The target is a DUF4232 domain-containing protein.

Target sequence: MRSHTKYAIAVAAAALTGVACTGAAQASPTAHRTASAVTRAAAPSACRPADHLARITQDRASSGHSHYRVTLTAPRGYEPCTLAGSPTDVRFSRHGGQVAVAAGHYGDQRTPVTFGPGHPVHFDIQVPGQGRGAAADEVAFTLRAPDGEIPGTSVGEGTLTVTPGTLVGPVRSGA

Starting minibinder sequence: QDPDEALRNILEIRAVLMEDGSEKSQQTLRKLRRNSENPKFNKEIAKIAKKLREKGLTAEEIVKLIEKI

All structures and effects on binding described here are computed predictions, not laboratory measurements.

## Candidate 1: L11N + R14V

Binding is evaluated for L11N + R14V, which is predicted to hurt it severely. In the parent, meaning the best design so far, both residues sit on helix 1. L11 packs against target D51, H52, P75 and Y78, while R14 hydrogen-bonds to the backbone of target P49, A50 and H52.

The variant cannot be placed reliably on the target. Asparagine is a polar substitute for leucine, and valine's side chain cannot form hydrogen bonds, so either mutation could be responsible. Neither is kept.

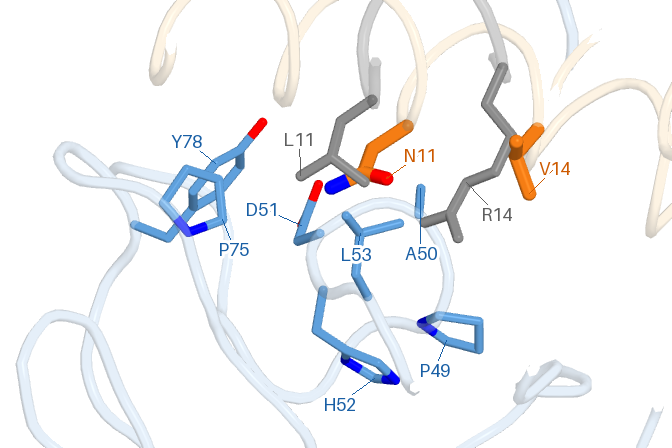
L11N + R14V, with old side chains in gray, new ones in orange, and target P49, A50, D51, H52, L53, P75 and Y78 in blue. These views use one predicted model apiece and draw its polar contacts as dashes; the text counts only contacts that most of the models share.

## Candidate 2: R33F

R33F probably leaves the modeled binder holding the target less tightly. On helix 2, R33 forms a salt bridge with target E138 and rests against target V155 and E157. Phenylalanine touches target L53 and E157, and its backbone hydrogen-bonds to target R55. These contacts apparently do not make up for losing a positive charge beside two glutamates, and R33 stays.

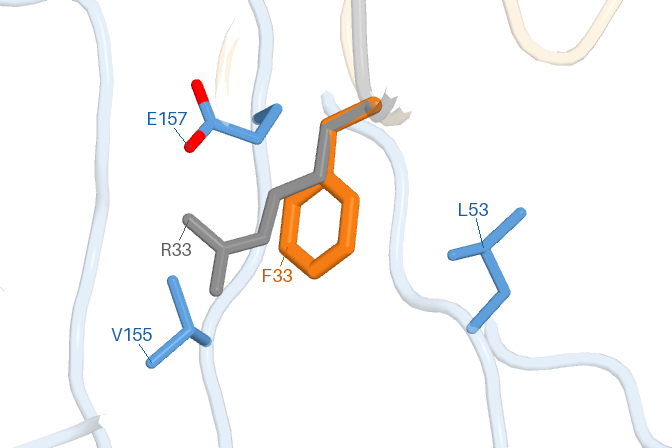
R33F near target L53, V155 and E157, with the old binder laid onto the new pose.

## Candidate 3: R33P

The mutation modeled here is R33P, and it appears to impair binding greatly. No dependable bound arrangement emerges. Proline lacks the reach and charge that arginine brings to target E138, V155 and E157, and it may also distort helix 2. The parent is unchanged.

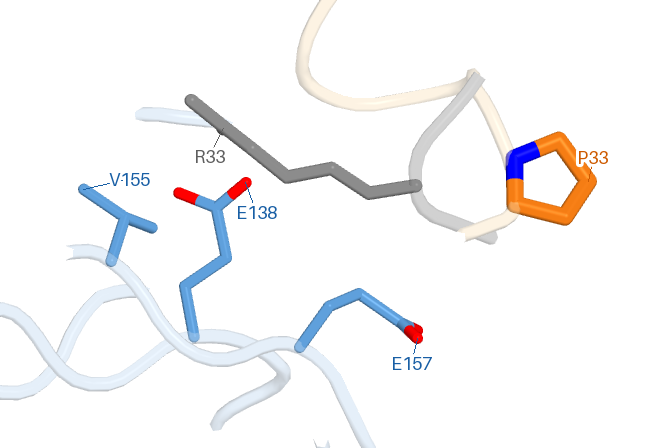
R33P laid onto the parent's pose, with target E138, V155 and E157.

## Candidate 4: D4L

The D4L variant's predicted grip on the target is far looser than before. On helix 1, D4 lies against target P75 and R76 and hydrogen-bonds to the R76 backbone. The variant's placement is uncertain, but leucine offers neither a polar group nor a charge complementary to that arginine, which may explain the loss. D4 is retained.

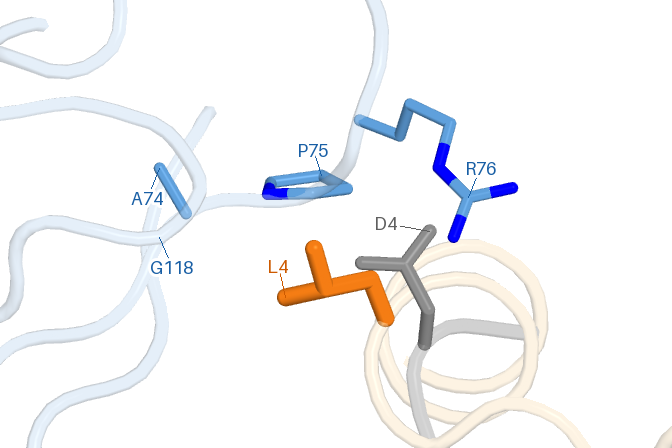
D4L with target A74, P75, R76 and G118.

## Candidate 5: E37F

The computed interface for E37F is likely better than the parent's. E37, in a binder loop, forms a salt bridge with target R55. Phenylalanine gives this up but still lies against R55 and also reaches target L53, while binder S36 loses its hydrogen bond to R55.

An exposed salt bridge competes with water, so covering nonpolar surface may be worth more here. E37F joins the parent.

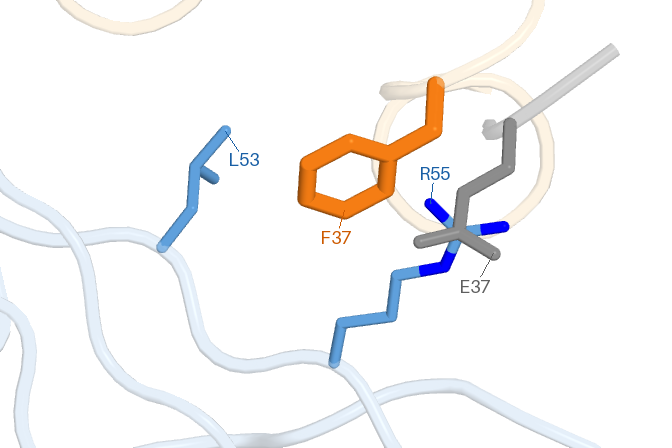
E37F with target L53 and R55.

## Candidate 6: R14M + E61D

Consider R14M + E61D: relative to the parent, predicted affinity rises sharply. Methionine gives up R14's hydrogen bonds to the backbone of target P49, A50 and H52, and only grazes target H52 and L53. On helix 4, E61 brushes target K6, whereas D61 has no lasting contact. Elsewhere, binder M18 gains packing against target P49 and binder R30 against target E138, while binder F37 loses touch with target L53.

Removing arginine's bulk or charge may let helix 1 settle better, but the contacts do not clearly explain so large a gain, and neither mutation can be credited alone. Both are carried forward.

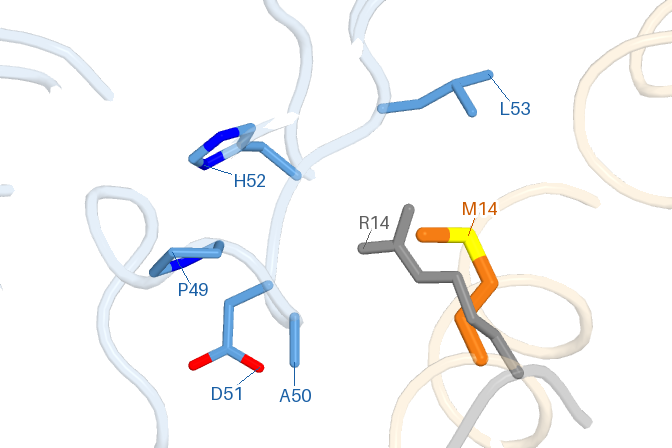
R14M with target P49, A50, D51, H52 and L53.

## Candidate 7: R53K

When binding is computed for R53K, the mutation neither helps nor hurts appreciably. At this position on binder helix 3, neither residue steadily touches the target, and the positive charge is conserved. The parent keeps R53.

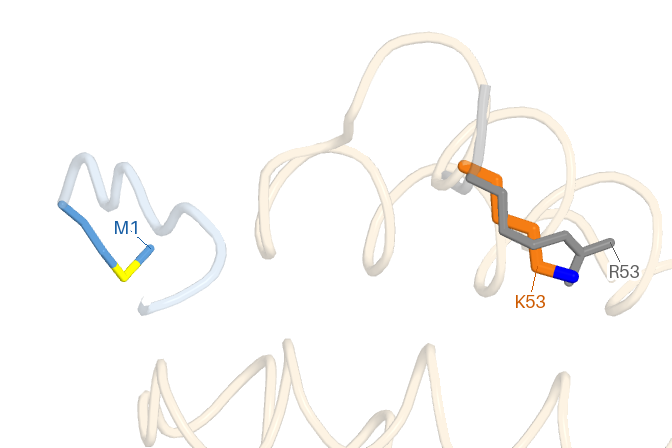
R53K with target M1.

## Candidate 8: R8Y

R8Y is expected to leave the binder attached much less tightly. On helix 1, R8 packs against target P75 and hydrogen-bonds to the backbone of target R76, despite that residue's nearby positive charge. Tyrosine removes the like-charge pairing and contacts target P75 and Y78, but loses the hydrogen bond.

The binder also shifts, and its R33 loses the salt bridge to target E138. The ring's packing seems not to compensate for these changes, so R8 remains.

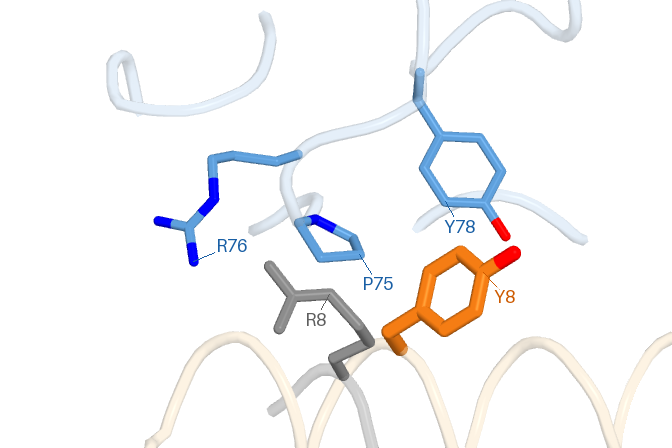
R8Y with target P75, R76 and Y78.

## Candidate 9: R8Q

Modeled next is R8Q, which appears to weaken binding. Glutamine preserves both the contact with target P75 and the hydrogen bond to the target R76 backbone, perhaps explaining why it costs less than tyrosine. Yet the binder moves again, separating its R30 from target G96 and breaking its R33 salt bridge to target E138. Matching local contacts does not guarantee the same overall fit, and R8Q is dropped.

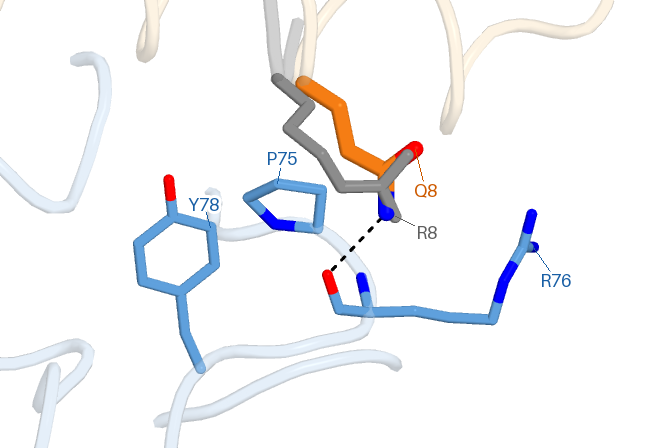
R8Q with target P75, R76 and Y78.

## Candidate 10: M18S + R33N

With M18S + R33N, the modeled grip is much looser than the parent's. M18, on helix 1, covers target P49 and A50, whereas the small serine only skims target H4. N33 loses arginine's links to target E138 and V155, instead touching target L53 and E157 and hydrogen-bonding to the target A54 backbone.

As the binder repositions, its M14 gains contact with target L53, and its R30 trades target G96 for E157. Binder D4 loses its hydrogen bond to target R76, and binder L11 leaves target D51. Either shortened side chain could drive this rearrangement, and neither is adopted.

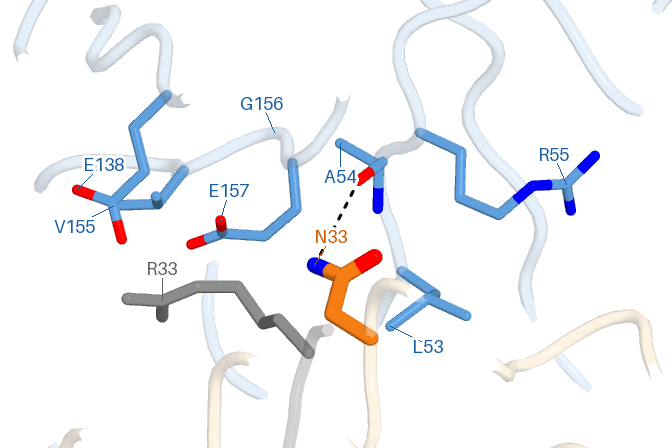
R33N with target L53, A54, R55, E138, V155, G156 and E157.

## Candidate 11: R33L

The predicted interface for R33L is likely far worse than the parent's, with no trustworthy binding geometry. Leucine suits a helix, so this result suggests that position 33 needs more than helix stability. A branched nonpolar group seems a poor replacement for arginine beside target E138 and E157. The parent stands.

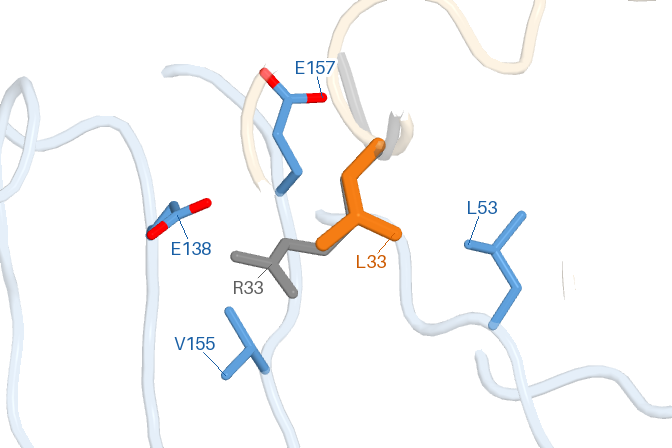
R33L laid onto the parent's pose, with target L53, E138, V155 and E157.

## Candidate 12: E19H

Take E19H, which leaves predicted affinity about where it was. Neither residue at this helix 1 position makes sustained contact with the target. The binder shifts and its R30 loses contact with target G96, suggesting that this contact alone matters little. E19H is not carried forward.

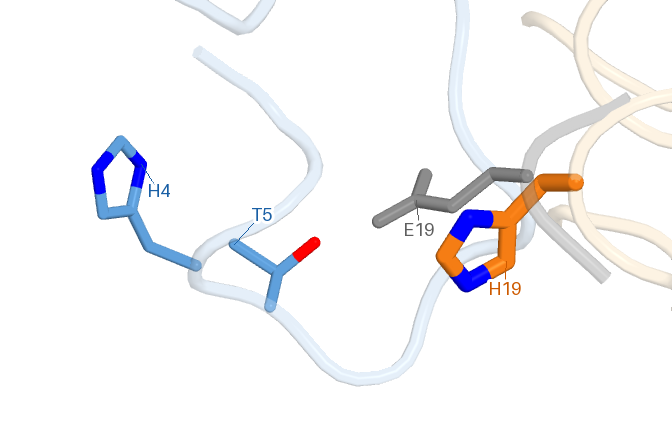
E19H with target H4 and T5.

## Candidate 13: R33M + L52Y

Binding is evaluated for R33M + L52Y, and the pair is predicted to hurt it badly, leaving no reliable docked position. Methionine is long and flexible but lacks arginine's charge for target E138. Binder L52, on helix 3, has no regular target contact, though a bulkier tyrosine could disturb the fold. The earlier results cast suspicion on R33M without clearing L52Y. Both are discarded.

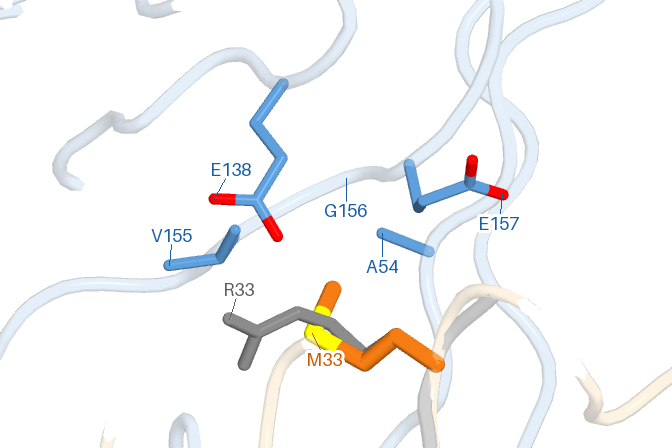
R33M laid onto the parent's pose, with target A54, E138, V155, G156 and E157.

## Candidate 14: M14Q

M14Q probably leaves the modeled binder holding on more tightly. Where methionine only brushes target H52 and L53, glutamine hydrogen-bonds to the backbone of target P49, A50 and H52. These are the original R14's partners, now reached by a smaller, neutral side chain, which may suit this loop well.

The binder shifts, bringing its L11 against target L53. Its R33 loses the salt bridge to target E138, so that bridge alone cannot explain the preference for arginine there. This candidate becomes the parent.

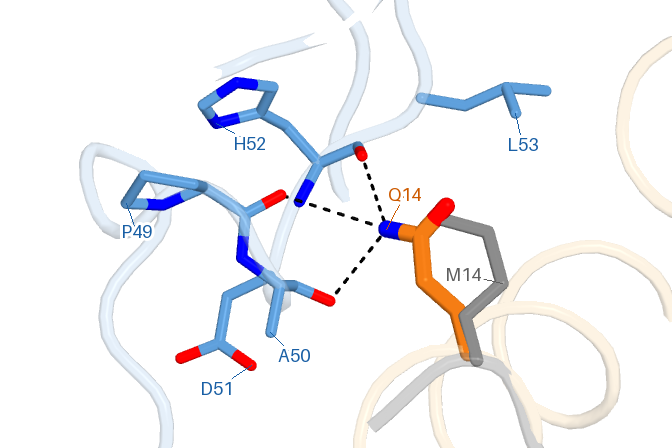
M14Q with target P49, A50, D51, H52 and L53.

## Candidate 15: M18Q + S36P

The M18Q + S36P variant's computed grip is looser than before. Q18 keeps methionine's contact with target A50 but loses target P49. In the binder loop, S36 touches target L53 and, in this parent, again hydrogen-bonds to target R55. Proline touches both but makes no such bond. Lost packing, the missing bond or a stiffer loop could each contribute, and neither mutation is kept.

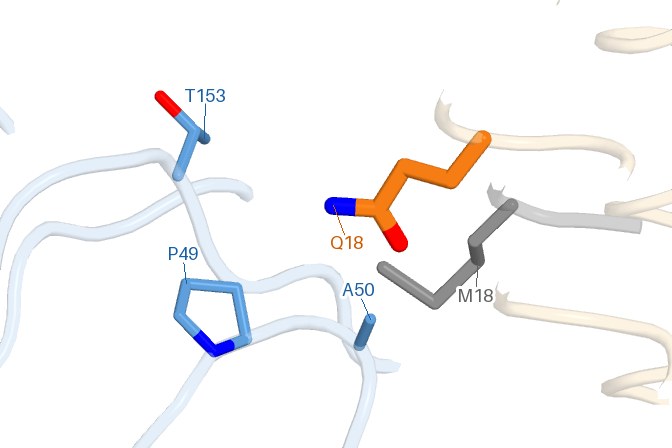
M18Q with target P49, A50 and T153.

## The best design and what the predictions favor

Candidate 14 is the best overall. It differs from the start by R14Q + E37F + E61D and is predicted to bind far better, with a confidently modeled interface.

Final sequence: QDPDEALRNILEIQAVLMEDGSEKSQQTLRKLRRNSFNPKFNKEIAKIAKKLREKGLTAEDIVKLIEKI

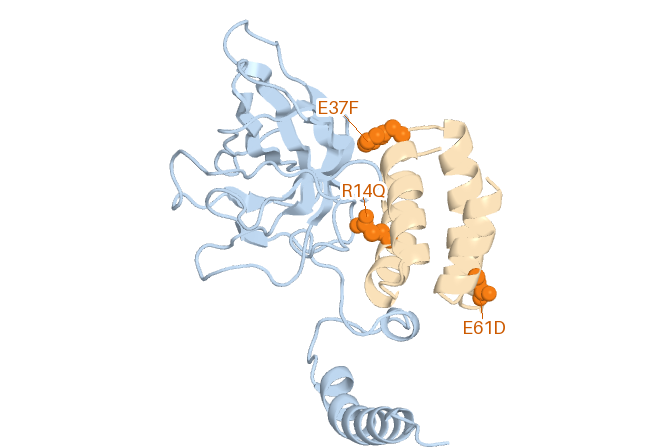
The final complex, with the target in pale blue, the binder in pale orange and side chains that differ from the start as orange spheres.

On binder helix 1, the predictions favor an acidic D4 and an arginine at position 8, both engaging target P75 and R76. Position 14 does best with a neutral hydrogen-bonding side chain facing the backbone of target P49, A50 and H52. Nonpolar L11, against target D51 to L53, P75 and Y78, and M18, over target P49 and A50, also look worth preserving, although each is changed only in a pair. Binder D2 pairs with target R76 and binder L7 adds nonpolar packing, but neither is tested.

On helix 2, the predictions favor arginine at position 33, plausibly because it combines length and positive charge near target V155 and the acidic E138 and E157. Its untested neighbors also contribute contacts: R30 touches target G96 and E138, and R34 forms salt bridges with target D137 and E157. In the following binder loop, phenylalanine is preferred to glutamate at position 37 beside target R55, and a hydrogen-bonding serine at 36 may help.

The predictions argue against leucine at binder position 4, tyrosine or glutamine at 8, and uncharged replacements at 33. The changes tried at binder positions 19 and 53, which lack steady target contacts, offer no predicted benefit.